Designing a nanobody against KLRG1

The target is killer cell lectin-like receptor subfamily G member 1 (KLRG1): CPDRWMKYGNHCYYFSVEEKDWNSSLEFCLARDSHLLVITDNQEMSLLQVFLSEAFSWIGLRNNSGWRWEDGSPLNFSRISSNSFVQTCGAINKNGLQASSCEVPLHWVCKK

The starting nanobody, numbered sequentially along its chain, is: EVQLVESGGGLVQAGGSLRLSCVASGIIIRKNIMAWYRQPPGNERDWVATINSSGTVEADSVKGRFTVSRDNAKNTLYLQMNSLEPEDTATYYCWDMDNDIWGQGTLVTVSS

Predicted starting complex, target first:
């Protein structure tokens, strides 16, 4: 894995200390041959939540006629909280998934 | 001044044990996400273990052998290393993710 990235299983994870909006977070990950975090199951989610606090982090999850990961798969193992239908980008903290406005600066997680 | 100071490194025979300490001053680490990283000679820093207020996770390469913990009364992070192997030879760093602060490191050398 690149310096400062977390190696777990066959993957490398980057937990940012900075904040960016969702699109800028995606661009950061893409520039490093990675993508915003796509979570495959509850086991992976629980593991990664140890690296998270109350603050939210952007992940590769969007609502485009249903909540879908950026790899195209549907969100099927967890619920996501939302305060408004206009909150179309997904974020995660130590407690779970939350919809937020894509322009809000948050931390982010890259996976590769 | 905010500092993280590692100690407890040294030379140990394969199969042996060491306990590393990381003493924090100028900050309170009780609620922070804290991690251990290691840098083998001539290589990138590899993630070892992470602790937050809810739990811990260890890298696959050290799971079952290394345990991260903290003593909030002493404001100190620990890494218990058992069943040490020559590939565990590295400089070990503690990291406060919330404040983005690294210690100066403590060298661990495992001889065969």
């Amino acid at each position: 894995c690149p310096d400062r990235w977390m190696k777990y299983g066959n993957h490398c994870y980057y937990f940012s200390v900075e904040e960016k909006d969702w699109n800028s977070s995606l661009e950061f990950c893409l520039a490093r041959d990675s993508h915003l975090l796509v979570i495959t199951d509850n086991q992976e989610m629980s593991l990664l939540q140890v690296f998270l606090s109350e603050a939210f982090s952007w992940i590769g999850l969007r609502n485009n006629s249903g909540w879908r990961w950026e790899d195209g798969s549907p969100l099927n193992f967890s619920r996501i909280s939302s305060n408004s239908f206009v909150q179309t980008c997904g974020a995660i903290n130590k407690n779970g998934l939350q919809a937020s406005s894509c322009e809000v600066p948050l931390h982010w997680v890259c996976k590769k | 001044e905010v500092q993280l100071v590692e100690s407890g490194g040294g030379l140990v025979q394969a199969g042996g044990s060491l306990r590393l300490s990381c003493v924090a001053s100028g900050i309170i680490i009780r609620k922070n996400i804290m991690a251990w990283y290691r840098q083998p000679p001539g290589n990138e820093r590899d993630w070892v273990a992470t602790i937050n207020s809810s739990g811990t996770v260890e890298a696959d390469s050290v799971k079952g052998r290394f345990t991260v913990s903290r003593d909030n009364a002493k404001n100190t992070l620990y890494l218990q290393m058992n069943s040490l192997e020559p590939e565990d030879t590295a400089t070990y760093y503690c990291w406060d993710m919330d404040n983005d602060i690294w210690g100066q490191g403590t060298l661990v050398t495992v001889s065969s």

All structures and changes in binding described here are computed predictions, not measurements.

Swap in I33F and S53T, and the nanobody is predicted to be a weaker binder than the starting sequence, our first baseline. Its Ile33, in CDR1, rests against the target's Phe51, Leu52 and Ser53, while its own Ser53, in CDR2, grazes the target's Lys94. The mutant cannot be placed reliably. An aromatic ring may crowd the site, but either mutation could be responsible.

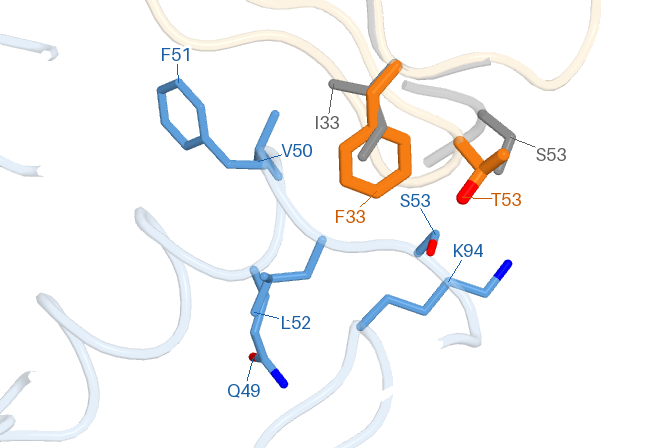
I33F and S53T are overlaid on the baseline pose near target Phe51, Leu52, Ser53 and Lys94, with old side chains gray, new ones orange and target residues blue. Dashes in these pictures mark polar contacts in a single prediction; the text follows the consensus of the predictions, so the two can differ.

When I33V is applied, binding should strengthen greatly. Valine keeps isoleucine's branched, hydrophobic shape with one carbon fewer, and still meets the target's Phe51, Leu52 and Ser53. These unchanged partners do not explain the gain, though a smaller side chain may fit more comfortably. This design becomes the baseline.

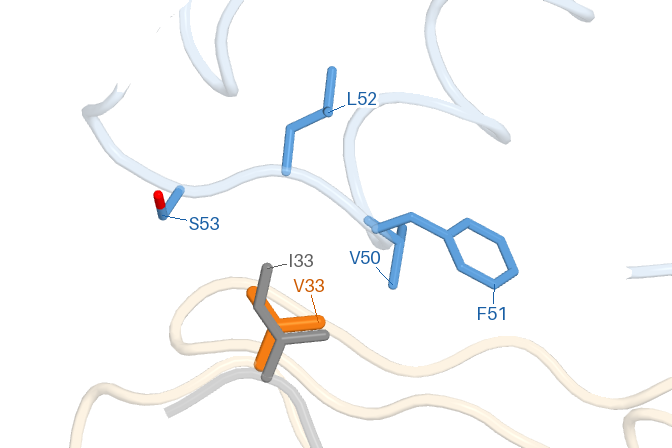
I33V is shown with target Val50, Phe51, Leu52 and Ser53.

V33W with D98S leaves the nanobody's predicted hold far looser than the baseline's. Tryptophan adds considerable bulk where Val33 meets the target's Phe51, and serine replaces a CDR3 aspartate that only brushes the target's Ser53. No dependable pose emerges. Crowding at 33 is plausible but not isolated, and both mutations are dropped.

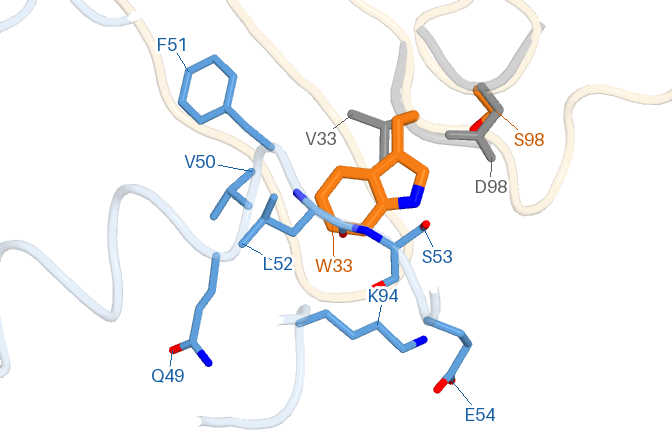
V33W and D98S are overlaid on the baseline pose near target Phe51, Leu52 and Ser53.

For D100E, the computed result is a large loss of binding relative to the baseline. Asp100, in CDR3, lies against the target's Val17, whereas the glutamate design has no trustworthy pose. The charge is the same, so the extra length may be the difficulty. Asp100 stays.

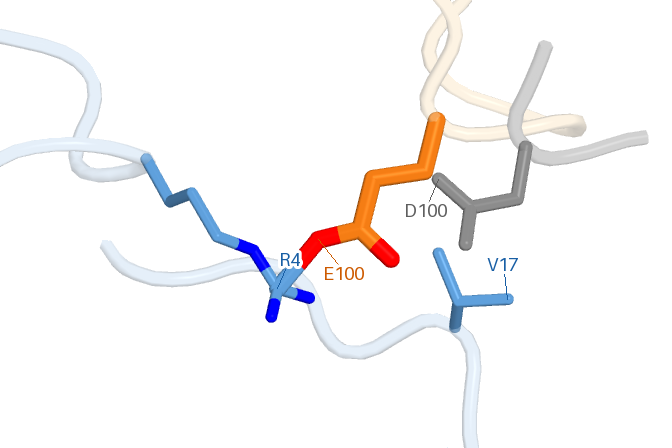
D100E is shown with target Arg4 and Val17.

Introduced into the baseline, R30S produces essentially no change in predicted binding. Neither arginine nor serine at this CDR1 position keeps a steady contact with the target, which probably explains why losing a long, charged side chain matters so little. The baseline is retained.

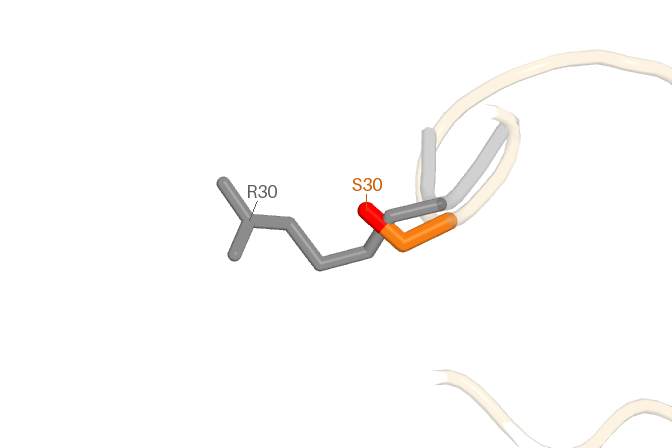
R30S is shown with no target residue close enough to draw.

With D100S, the complex is expected to form far less readily. Serine is shorter than the aspartate that touches the target's Val17 and has no charge, and the pose again becomes uncertain. Taken with glutamate, this suggests that aspartate's particular combination of length and charge matters, so it is kept.

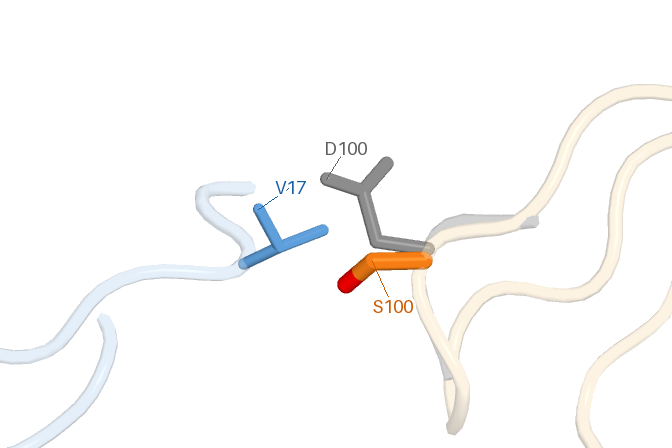
D100S is overlaid on the baseline pose beside target Val17.

Swap in G55D and the nanobody ends up a stronger binder in the model. Gly55, in CDR2, hardly reaches the target's helical Val50, but aspartate supplies a side chain that settles against it. This added contact may outweigh what is lost: the nanobody's Val33 leaves the target's Ser53, and its Asn52 gives up a hydrogen bond to the backbone of target Gln49. G55D joins the baseline.

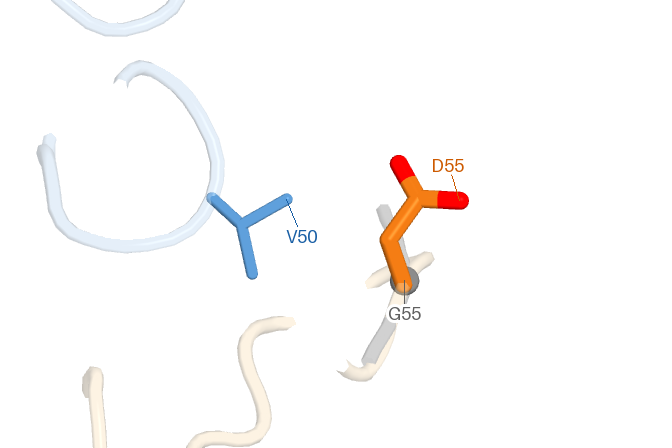
G55D is shown beside target Val50.

When V33F and D100M are applied, binding should weaken sharply. In the baseline, Val33 contacts the target's Phe51 and Asp100 its Val17; the mutant has no reliable placement. Both positions have already appeared sensitive, so the loss cannot be assigned to one, and neither mutation is kept.

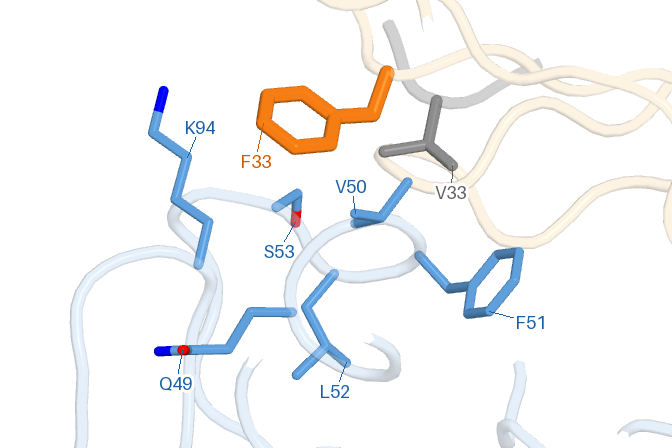
V33F is shown with target Phe51 and neighboring residues, including Val50 and Leu52.

S54T leaves the predicted hold on the target about as it was. This CDR2 position makes no lasting contact as serine or threonine, so the added methyl group apparently has nothing to engage. The baseline stands.

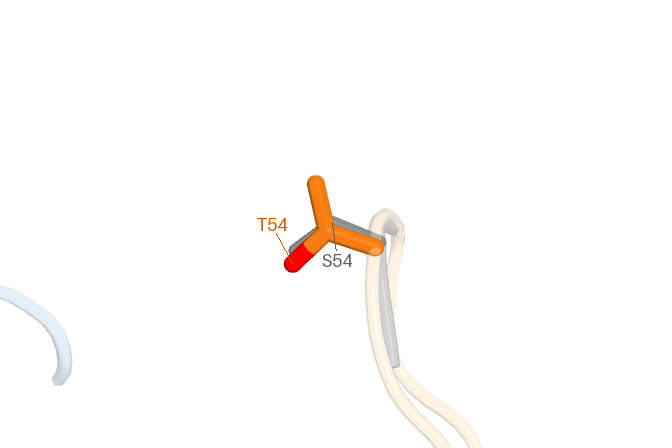
S54T is shown without target residues, as none lies close enough.

For E58L, the prediction is a loss of binding relative to the baseline. Both side chains at this CDR2 position only skim the target's Tyr8, so leucine gains no real hydrophobic contact. Elsewhere, the nanobody's Arg45 loses its backbone hydrogen bond with target Arg4, Val57 leaves target Phe51, and Trp95 leaves target Val17. The mutation may shift how the whole nanobody sits, and it is discarded.

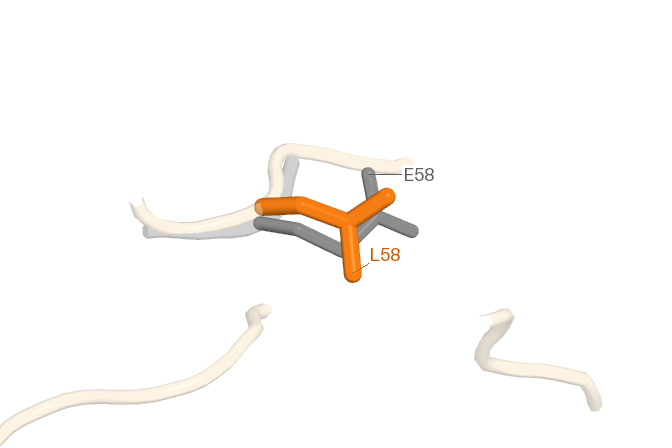
E58L is shown with no target residue near enough to include.

Introduced together, V33I and N52H produce a large drop in predicted binding. The first undoes the favorable valine beside the target's Phe51. The second replaces a CDR2 asparagine that touches the target's Val50 and hydrogen-bonds to its backbone. The new pose is uncertain. Isoleucine's earlier showing could account for the drop, so histidine's share is unknown. Neither is adopted.

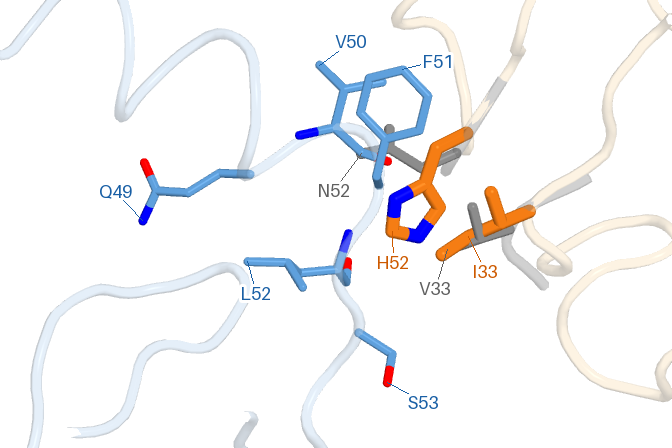
V33I and N52H are shown with target Val50, Phe51 and Leu52.

With W95V and D100G, the modelled complex forms much less readily. In CDR3, Trp95 spans the target's Arg4 and Val17, but valine holds neither, and Gly100 scarcely reaches Val17. The nanobody's Tyr37 also loses its hydrogen bond to the Arg4 backbone. New contacts, from Val33 to target Leu52 and Ser53 and from Trp102 to target Arg4, apparently cannot compensate for the shortened side chains. The pair is dropped.

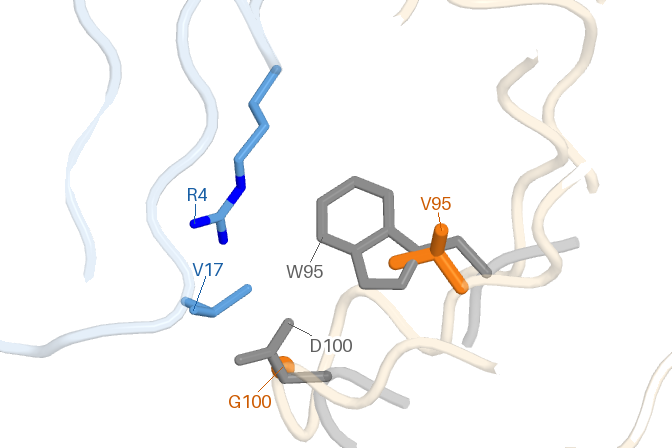
W95V and D100G are shown with target Arg4 and Val17.

Swap in D98N and the nanobody is expected to bind much like the baseline. Aspartate and asparagine are similar in shape and both just brush the target's Ser53, so the charge seems unimportant here. The baseline is unchanged.

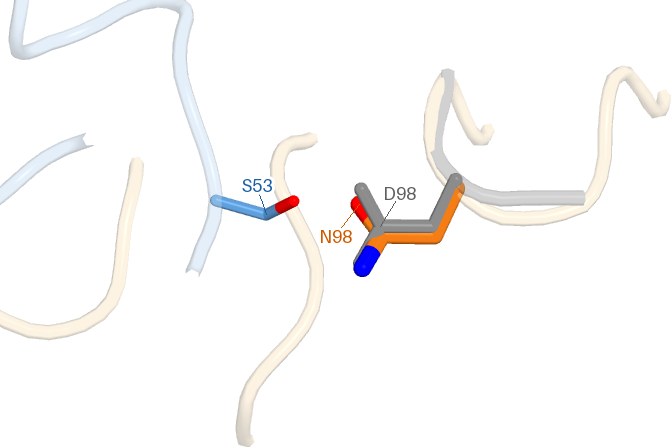
D98N is shown beside target Ser53.

When T50N is applied, binding should weaken greatly. In CDR2, both threonine and asparagine contact the target's Phe51, but a polar amide probably suits that ring less well than threonine's methyl-bearing branch. The nanobody gains contacts from Val33 to target Leu52 and Ser53, and a hydrogen bond from Asn52 to the target's Gln49 backbone. However, its framework residues Tyr37 and Arg45 lose packing against target Arg4 and Asp3, respectively, and Tyr37 loses its hydrogen bond. Thr50 stays.

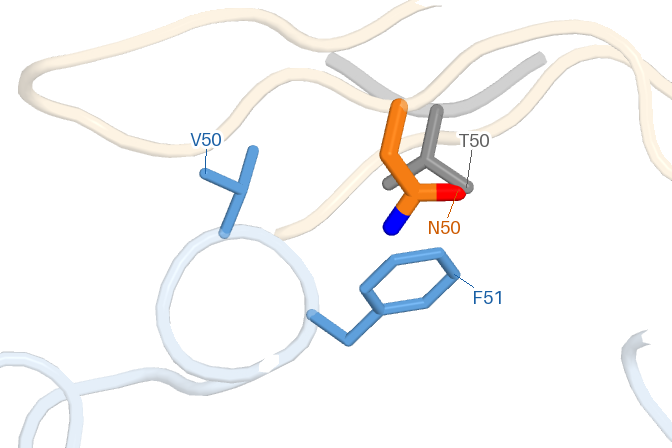
T50N is shown with target Val50 and Phe51.

T50W with D55E leaves the computed hold far looser. Both mutations enlarge side chains that already meet the target's helix, Thr50 at Phe51 and Asp55 at Val50, and no convincing pose results. There may be too little room, though the two effects cannot be separated. Both are set aside.

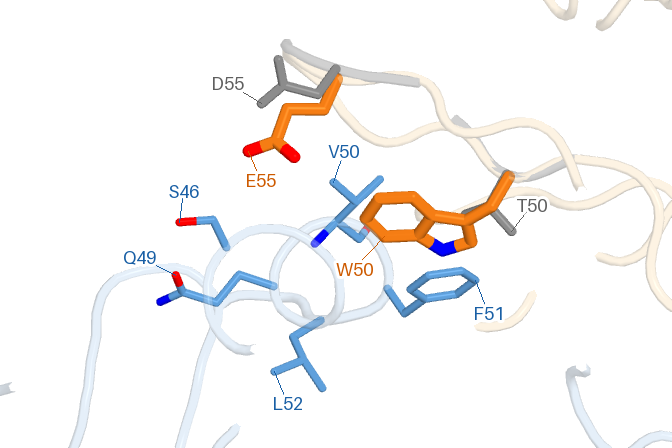
T50W and D55E are overlaid on the baseline pose near target Val50 and Phe51.

For T56N with W95H, predicted binding falls far below the baseline. CDR2 position 56 only grazes the target's Val50 either way, while histidine fails to maintain Trp95's contacts with target Arg4 and Val17. The nanobody's Glu44 gains a hydrogen bond to the target's Asp3 backbone, but Tyr37 and Arg45 lose theirs to Arg4, and Arg45 packs against Asp3 no longer. The smaller ring is the likelier cause, although it is not tested alone. Neither mutation is kept.

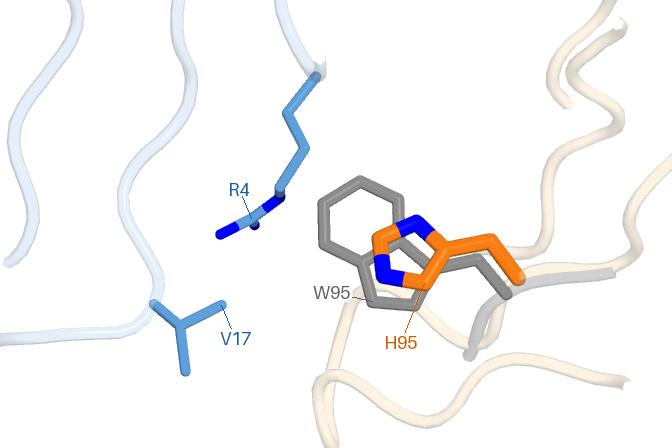
W95H is shown with target Arg4 and Val17.

Introduced into the baseline, V33Y produces a large predicted loss of binding. Valine's contact with the target's Phe51 gives way to an unreliable pose. Here an aromatic residue at 33 is tested alone, supporting the inference that the space is tight. Val33 remains.

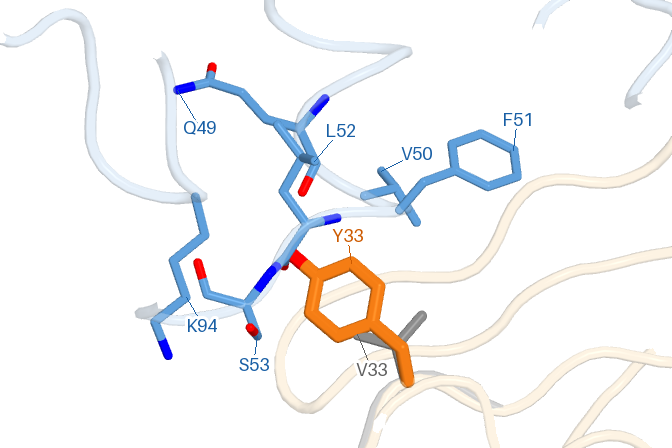
V33Y is overlaid on the baseline pose near target Phe51, Leu52 and Ser53.

With S53G and D98N, the complex is expected to form more readily. Glycine gives up the nanobody's faint contact with target Lys94, while Asn98 still brushes the target's Ser53. Elsewhere, the nanobody's Asn52 gains a hydrogen bond to the backbone of target Leu52, Val57 reaches target Tyr8, and Trp102 meets target Arg4. Since D98N alone was neutral, the gain probably comes from S53G or the combination, perhaps because glycine lets CDR2 settle closer. Both enter the baseline.

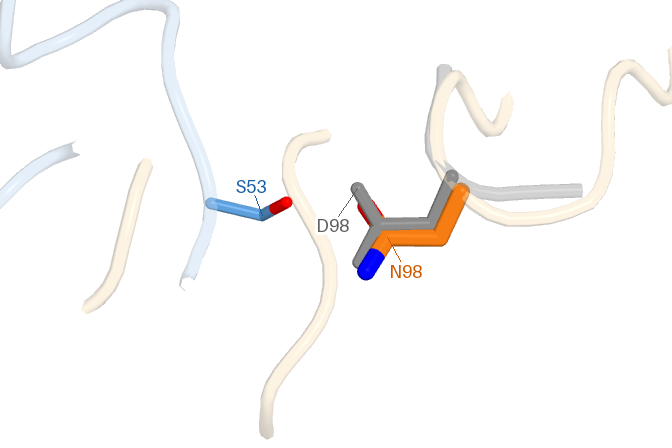
D98N is shown next to target Ser53.

Swap in N52M and V57F, and the nanobody is predicted to be a much weaker binder. Methionine cannot reproduce Asn52's hydrogen bonds to the backbone of target Val50 and Leu52. Phenylalanine adds bulk where Val57 already nestles among the target's Tyr8, Leu47, Val50 and Phe51. Either could explain the lack of a reliable pose, and both are dropped.

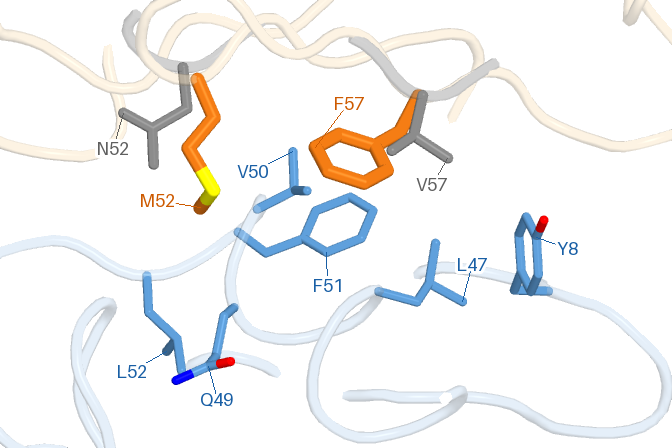
N52M and V57F are overlaid on the baseline pose near target Tyr8, Leu47, Val50, Phe51 and Leu52.

The best design carries I33V, S53G, G55D and D98N, has a confidently modelled interface, and is predicted to bind far better than the start: EVQLVESGGGLVQAGGSLRLSCVASGIIIRKNVMAWYRQPPGNERDWVATINGSDTVEADSVKGRFTVSRDNAKNTLYLQMNSLEPEDTATYYCWDMNNDIWGQGTLVTVSS

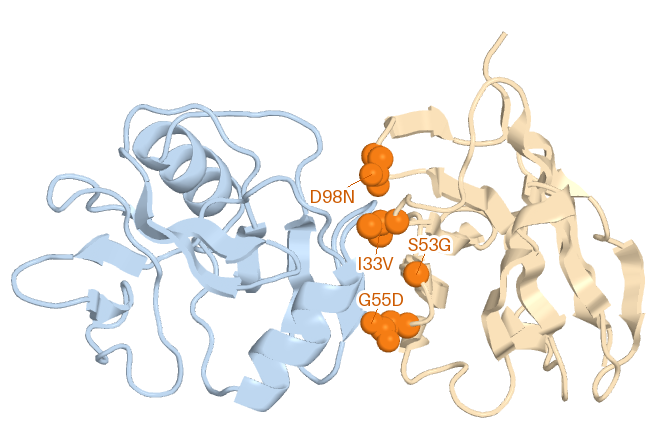
The final complex shows the target in pale blue, the nanobody in pale orange and the mutated side chains as orange spheres.

Against the target's hydrophobic patch around Val50 and Phe51, the predictions favor compact nanobody side chains: valine at 33, threonine at 50, aspartate at 55 and valine at 57. Asn52 adds hydrogen bonds to the target backbone, with a flexible glycine beside it at 53. At the target's Arg4 and Val17, they favor the broad ring of Trp95, with aspartate at 100 against Val17 and Met97 on the nearby Phe15.

The nanobody's framework also carries the modelled interface, although these residues are never mutated here. Arg45 forms a salt bridge with target Asp3, Tyr37 and Trp102 engage target Arg4, Trp47 covers target Met6, Tyr8 and Phe51, and Asp60 hydrogen-bonds to the target's Gly9 backbone.

The predictions argue against aromatic residues at 33, replacing Thr50 or Asp100, and leucine at 58. Paired mutations also caution against shrinking Trp95, replacing Asn52 or enlarging Val57. The substitutions tried alone at 30, 54 and 98, which make little or no contact, leave predicted binding about the same.